Side-chain changes in a minibinder against a PilZ domain-containing protein

The surface covered by the binder lay across several strands of a PilZ domain-containing protein from Paenibacillus and the loops beside them. It combined aliphatic side chains and a tyrosine with a number of acidic residues. The starting design was a minibinder of 63 residues.

Target sequence: MSVNNKRSFFRVEFQHPLCAELKIIDYEVIDPESKIVKAALVNLSAGGARFYTASPLPEEDHLLVELKFTAMGKEYKPVGTIARSILPEEGHYEYSAQFSLDETDTAALTGMLNQMSVKLRKTPVLTGCSFCTDEDLIGFKPL

Starting binder sequence: MTKEELREWVFEQLKAEGYAENVAEGFGKGSLSNMRMFDKSKDVTDEEAEKVLEIILRYLRSR

Co-folded model of the target and the binder:
Amino acid sequence: MSVNNKRSFFRVEFQHPLCAELKIIDYEVIDPESKIVKAALVNLSAGGARFYTASPLPEEDHLLVELKFTAMGKEYKPVGTIARSILPEEGHYEYSAQFSLDETDTAALTGMLNQMSVKLRKTPVLTGCSFCTDEDLIGFKPL
Amino acid sequence: MTKEELREWVFEQLKAEGYAENVAEGFGKGSLSNMRMFDKSKDVTDEEAEKVLEIILRYLRSR
Repeated sequence: MSVNNKRSFFRVEFQHPLCAELKIIDYEVIDPESKIVKAALVNLSAGGARFYTASPLPEEDHLLVELKFTAMGKEYKPVGTIARSILPEEGHYEYSAQFSLDETDTAALTGMLNQMSVKLRKTPVLTGCSFCTDEDLIGFKPL
Repeated sequence: MTKEELREWVFEQLKAEGYAENVAEGFGKGSLSNMRMFDKSKDVTDEEAEKVLEIILRYLRSR
């Protein structure tokens, strides 16, 4: 019997990063605004995302995060745990999140990504999506 | 309880509340994330465990 049900999700690689707001799920305590971090998504699937930030995230085992972004006019807020990846050369902190979604949310995100990939063949950015602005991208540079 | 027992307990509590297994697994695994009141060198007290679950449920119910 397969104990290890290998699951493969359709994954979109972004030529132009999709900007997300990362929220660390913690106590609803004193200063929740200080816990919102901007993240540049370089790829995305219903199972997770790879992204980079300008500042390091807390080094906690299985840090719980919410990634909020807009795609084709709809807001998505998948939740997951952080896995550390190999750090990029410099100026960025690179991470992967493994999403923890129910079947309904998984299907919705998968369907959206399939539609998005078709449109991205024609243009690297789309209306109704939170692609990083030039200002966002400047904020990720070490200079 | 141990930290691993807390993860398992949170998982079971979320399943009992009707959350999908993938959701319960993720939040169980991440139950100690940024829990500032924990002394990570000690076992988790019953009061701490209940508070962890309360925080997680409040987040999940607010989505």

All structures and binding outcomes here were predictions from modelled interfaces, and none was measured. In each round a script made mutations in the parent, the best design up to that point, and the variant was compared with it. At the outset, the binder's second helix rested V23 against target L101 and D102, F27 against target L64 and V79, and K29 against target H62. Its third helix reached target I25 and Y27.

Round 1 introduced R58D and R63K. Binder R58, in the third helix, had no lasting contact with the target, while the terminal R63 grazed target K77 and V79. Predicted affinity was essentially unchanged, and the parent was kept. D58 remained unengaged and K63 brushed target E66 and K77, so neither position appeared to contribute much at this stage.

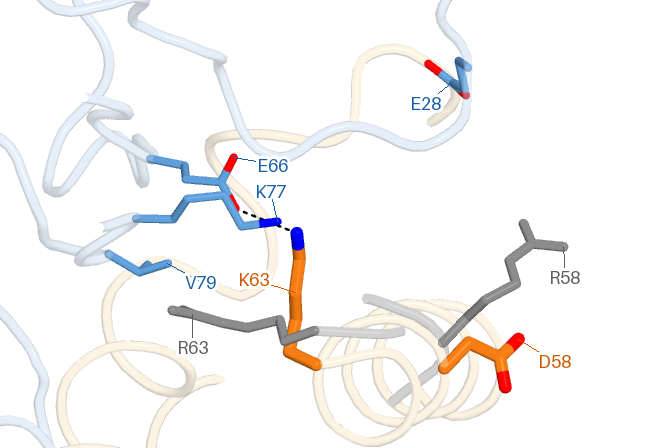
R63K and R58D near target E28, E66, K77 and V79, with old side chains in gray, new ones in orange and target residues in blue. Here and below, any dashes link polar atoms that lie close in one sampled model; the text follows the consensus of the predictions, so the two can differ.

Round 2 paired G30V with Y59K. Binder G30, in the second helix, lay just within reach of target H62, L64 and T81, and Y59, in the third, rested against target I25. The variant came out far behind in the prediction, and the model could not place it reliably. A branched side chain may have crowded the space left by glycine, or lysine may have been a poor substitute for a ring against a nonpolar surface.

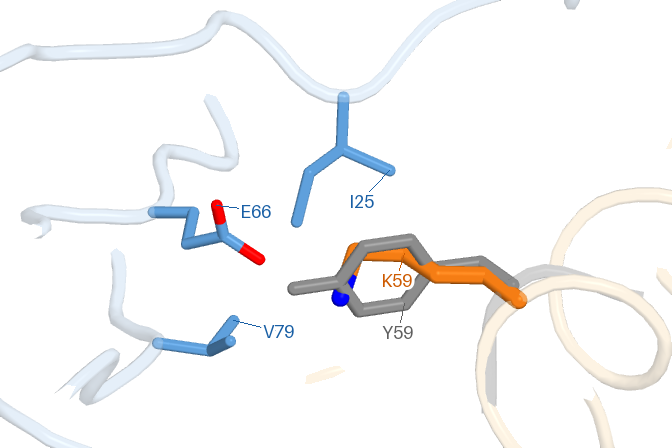
Y59K, with the variant laid onto the parent's pose, beside target I25, E66 and V79.

Round 3 changed two neighbours in the second helix through S33F and N34K. The serine had lightly touched target H62 and L63, and the asparagine target I24, Y27 and L63. The variant ranked lower and was set aside. F33 lay against target I24, E60 and L63, and K34 formed a hydrogen bond to the backbone of target I25. These added contacts did not explain the decline, although bulk at position 33 or charge beside nonpolar residues may have carried a cost.

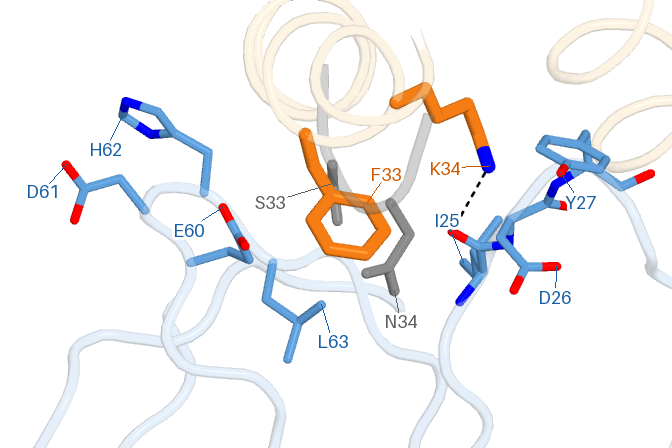
N34K and S33F among target I25, D26, Y27, E60, H62 and L63.

Round 4 combined A20D and G30K. Binder A20 sat in a loop against target D102, and G30 again faced target H62, L64 and T81. Predicted affinity decreased sharply, and no dependable pose emerged. Aspartate would have brought a negative charge next to target D102, and lysine would have needed far more room than glycine. Either could have accounted for the result.

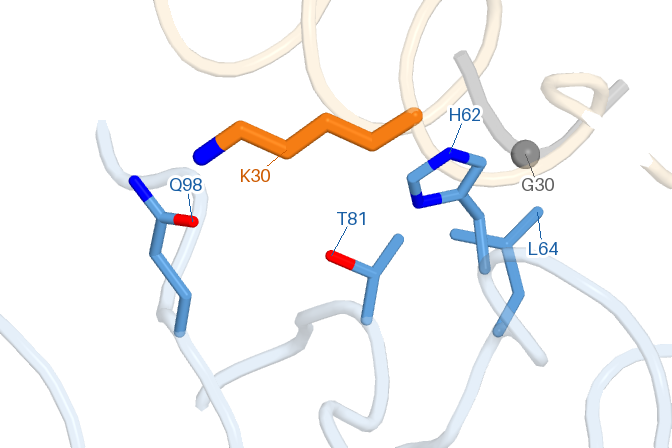
G30K, with the variant laid onto the parent's pose, near target H62, L64, T81 and Q98.

In round 5 the mutations were A20S, at the contact with target D102, and N34Y, where asparagine skimmed target I24, Y27 and L63. This design came out ahead in the prediction and became the parent. S20 kept the alanine's contact. Y34 lay against target I25, D26 and L64 and formed a hydrogen bond to the I25 backbone, while binder R36 settled against target E60. Fuller coverage at position 34 was a plausible cause, though it was not tested apart from the serine.

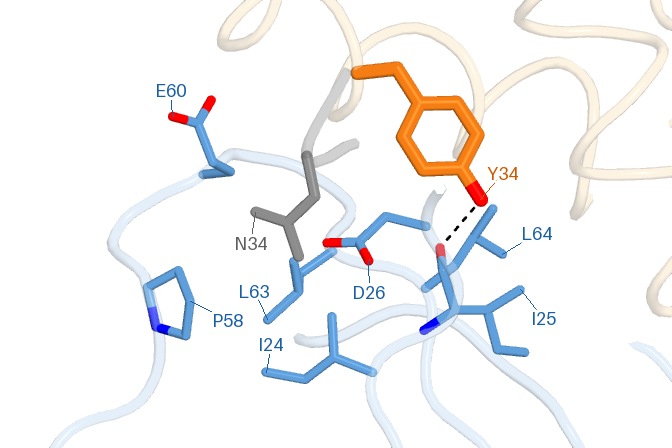
N34Y among target I24, I25, D26, L63 and L64.

Round 6 brought F11Y and Y34I. Binder F11, in the first helix, had no regular partner on the target, whereas Y34 held the contacts just described. Predicted affinity increased, and both mutations were carried forward. Y11 also stayed clear of the target. I34 gave up the hydrogen bond but still met target D26 and L64; meanwhile binder S33 gained a hydrogen bond to the backbone of target L64, and binder R36 reached target P58. The more compact hydrophobic side chain may have let the helix seat more closely.

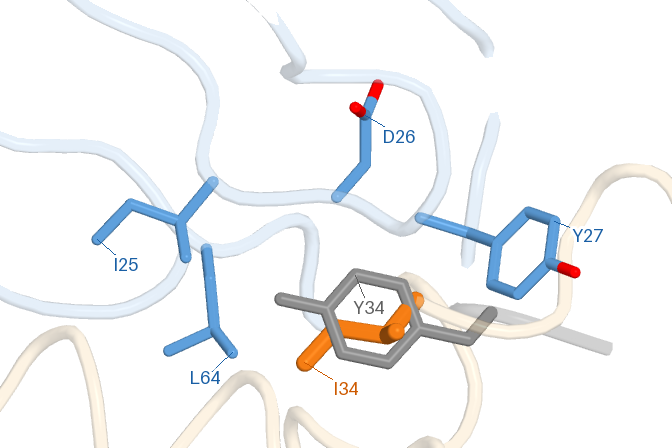
Y34I beside target I25, D26, Y27 and L64.

Round 7 tested L32Y and M37D. Binder L32, in the second helix, made no sustained target contact, and M37, in the following loop, leaned on target Y27. By the model the variant was more likely to bind, and it replaced the parent. Y32 only grazed target E60, and D37 sat near the like charge of target D26, so their own contacts offered little explanation. The benefit may have come from a rearrangement nearby: binder I34 now met target I25, binder M35 met target Y27, and binder R36 formed a hydrogen bond to the backbone of target I25.

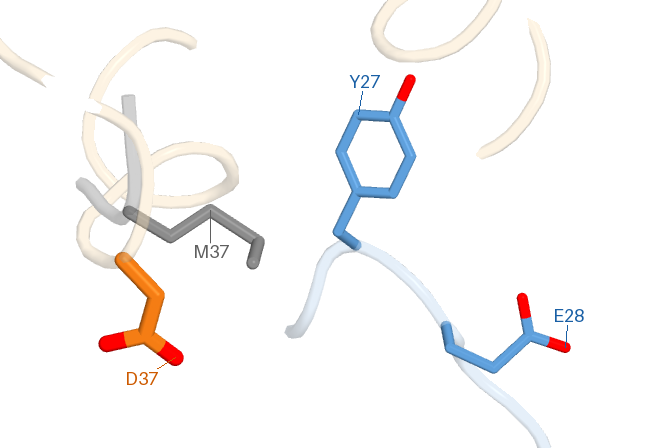
M37D near target Y27 and E28.

Round 8 made Y32V and I55V. Binder Y32 had its light contact with target E60, and I55, in the third helix, lay against target Y27 and V29. The variant ranked below the parent. V32 lost touch with the target, and V55 reached only Y27. Hydrogen bonds from binder S33 to the target H62 backbone and from binder R36 to the target I25 backbone also disappeared. Shortening both side chains probably loosened the fit.

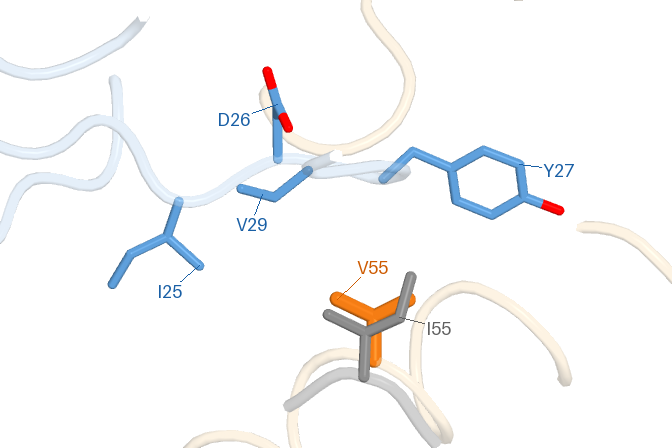
I55V beside target I25, D26, Y27 and V29.

Round 9 altered two binder loops with S20K and F38M. S20 by then only skimmed target L101 and D102, while F38 rested on target Y27. Predicted affinity decreased. K20 lay against target D102 without forming a salt bridge, and M38 still met target Y27, but binder M35 no longer did. The same two backbone hydrogen bonds were lost, and binder R36 approached the positive charge of target K35. A disturbed loop after the second helix was one possible reason.

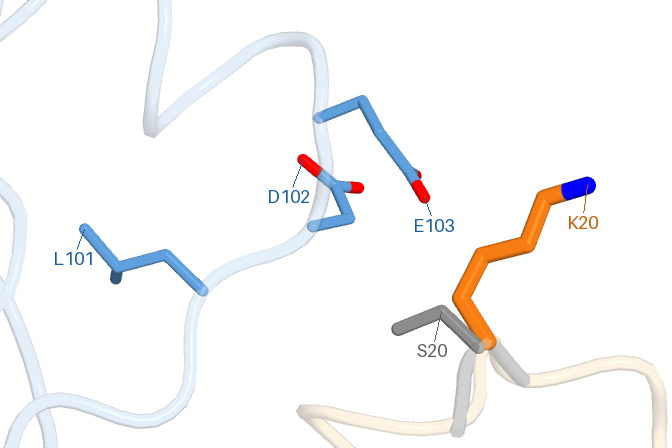
S20K near target L101, D102 and E103.

Round 10 joined S33K with R63K. In this parent, binder S33 formed hydrogen bonds to the backbone of target H62 and L64 and touched target L63. Binder R63 had acquired a salt bridge with target E66 and a hydrogen bond to the backbone of target K77. The variant ranked far lower. K33 retained only the contact with target L63, K63 disengaged, and binder R36 lost its hold on target I25, P58 and E60. Lysine was probably too long to replace serine against the backbone. R63K had appeared harmless in round 1, but it now removed real contacts and may have shared in the loss.

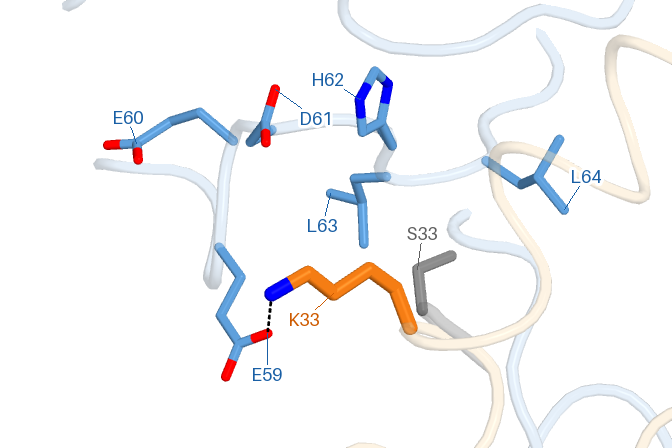
S33K among target E60, D61, H62, L63 and L64.

Round 11 consisted of G30M and K51V. The binder's glycine still lay close to target H62, L64 and T81, and K51, in the third helix, rested against target Y27. The model judged the variant much less likely to bind and found no trustworthy placement for it. Valine, lysine and methionine at position 30 had now all accompanied this result, which suggested a lack of room whatever the chemistry, although each came with a second mutation.

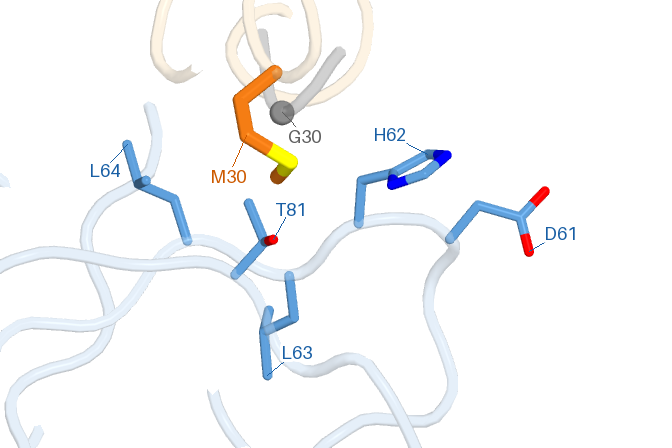
G30M, with the variant laid onto the parent's pose, near target H62, L63, L64 and T81.

Round 12 introduced K29R and F38R. Binder K29 lay along target H62 and formed a hydrogen bond to target Q98, and F38 covered target Y27. The variant came out about level in the prediction, so the parent stayed. R29 kept the contact with target H62 and bonded instead to target T81 and S100, while R38 left the interface. Binder S33 and R36 each lost a backbone hydrogen bond, but binder F27, R58 and Y59 gained contacts with target I25, I30 and V29, respectively. Gains and losses may have cancelled.

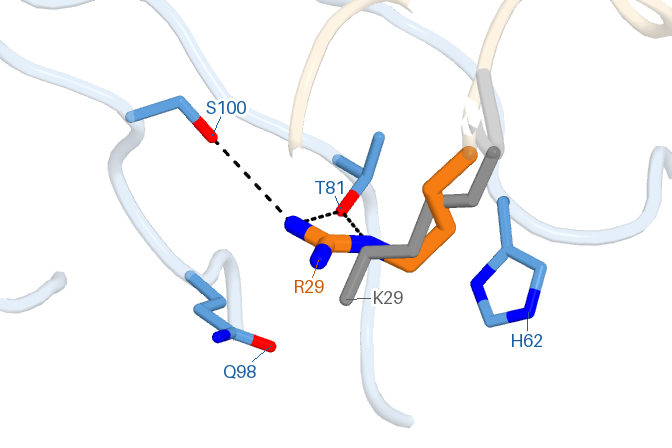
K29R beside target H62, T81, Q98 and S100.

In round 13, R7V and V52N replaced a first-helix arginine that brushed target D61 and H62 and a third-helix valine that pressed on target Y27. The design fell behind in the prediction. V7 had no target contact, and N52 scarcely reached the tyrosine. Binder M35 also left target Y27, and binder S33 and R36 each lost a backbone hydrogen bond. A polar amide likely suited the aromatic ring less well than valine, though removing a positive charge near target D61 could also have mattered.

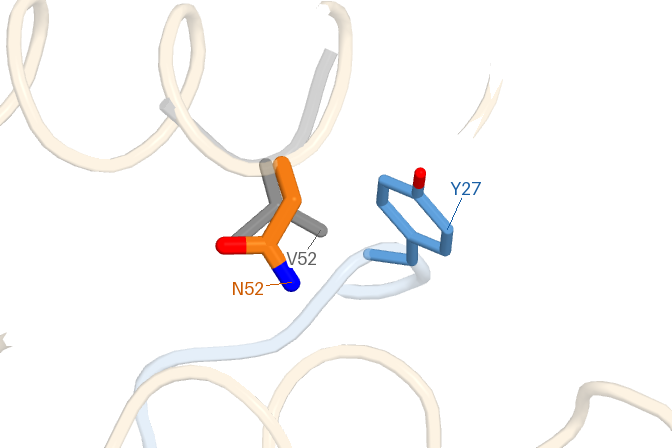
V52N next to target Y27.

Round 14 combined Y32L, at the light contact with target E60, and F38Y, on target Y27. By the model this variant was less likely to bind. L32 made no lasting contact, while Y38 stayed on the target tyrosine and added a hydrogen bond to it. However, binder I34 lost target I25, binder M35 lost target Y27, and binder S33 lost its bond to target H62. Both replacements of Y32 had accompanied a decline, hinting that it supported the local arrangement indirectly.

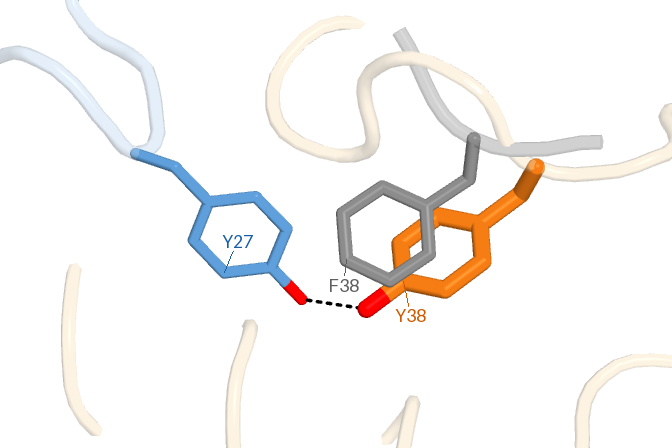
F38Y next to target Y27.

Round 15 made K40N and E48I. Binder K40, in the loop after the second helix, formed a salt bridge with target E60, and E48, in the third helix, grazed target Y27. The variant ranked lower. Neither new residue kept a target contact, and binder S33, I34 and R36 each lost an interaction with target H62 or I25. The short, neutral asparagine could not preserve the charge pair, which was the most direct candidate explanation.

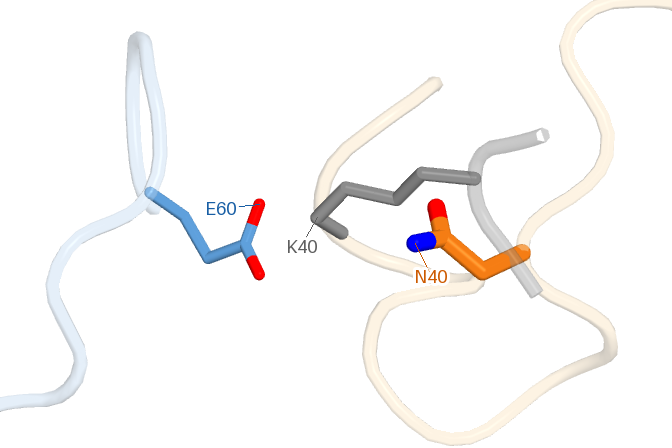
K40N near target E60.

Round 16 placed leucines through G26L and V52L. Binder G26, in the second helix, lay just off target L64, T81 and S100, and V52 sat against target Y27. Predicted affinity decreased greatly. L26 contacted target L64, V79, G80 and S100, and L52 remained on target Y27, but binder V23 lost target D102 and binder Y59 lost target V79. The added bulk at position 26 may have wedged the helix away from the strands, although the larger residue at 52 could have contributed.

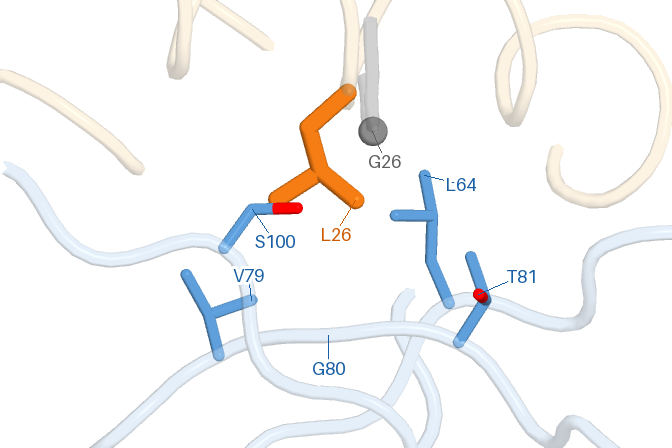
G26L among target L64, V79, G80, T81 and S100.

The best design was therefore the one from round 7, carrying F11Y, A20S, L32Y, N34I and M37D. It ranked far above the starting design, and its interface was predicted with confidence.

Final binder sequence: MTKEELREWVYEQLKAEGYSENVAEGFGKGSYSIMRDFDKSKDVTDEEAEKVLEIILRYLRSR

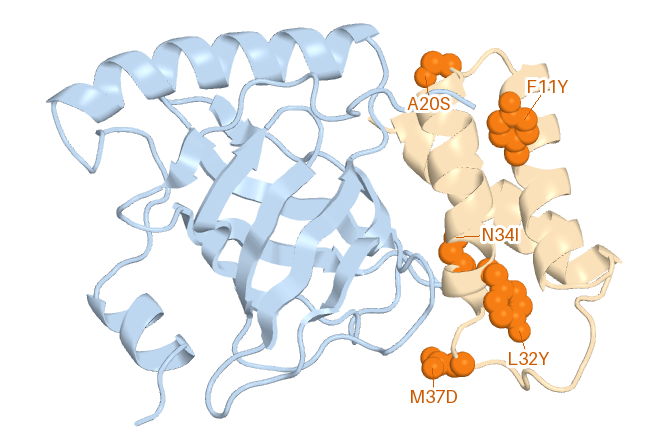
The final complex, with the target in pale blue, the binder in pale orange and the side chains that differ from the start as orange spheres.

Because mutations came in pairs, the preferences of this target remained inferences. The predictions favored a second helix lying close to the target, with glycine at binder positions 26 and 30 and a small serine at 33 bonding to the backbone of target H62 and L64. Hydrophobic binder residues carried much of the interface: V23 at target L101 and D102, F27 at target L64 and V79, I34 across target I25 to Y27 and L64, and Y59 at target I25 and V79. Target Y27 was surrounded by binder M35, F38, K51, V52 and I55, with valine and isoleucine apparently well sized for the last two positions.

Around these contacts, the favored design paired binder R36, K40 and R63 with target D26, E60 and E66, respectively, and retained Y32. Either lysine or arginine appeared acceptable at binder position 29. The predictions argued chiefly against bulk at binder positions 26, 30 and 33, and more tentatively against charge at 20, a polar residue at 52 or loss of the salt bridges. An extra contact was not favored when the surrounding contacts were lost with it.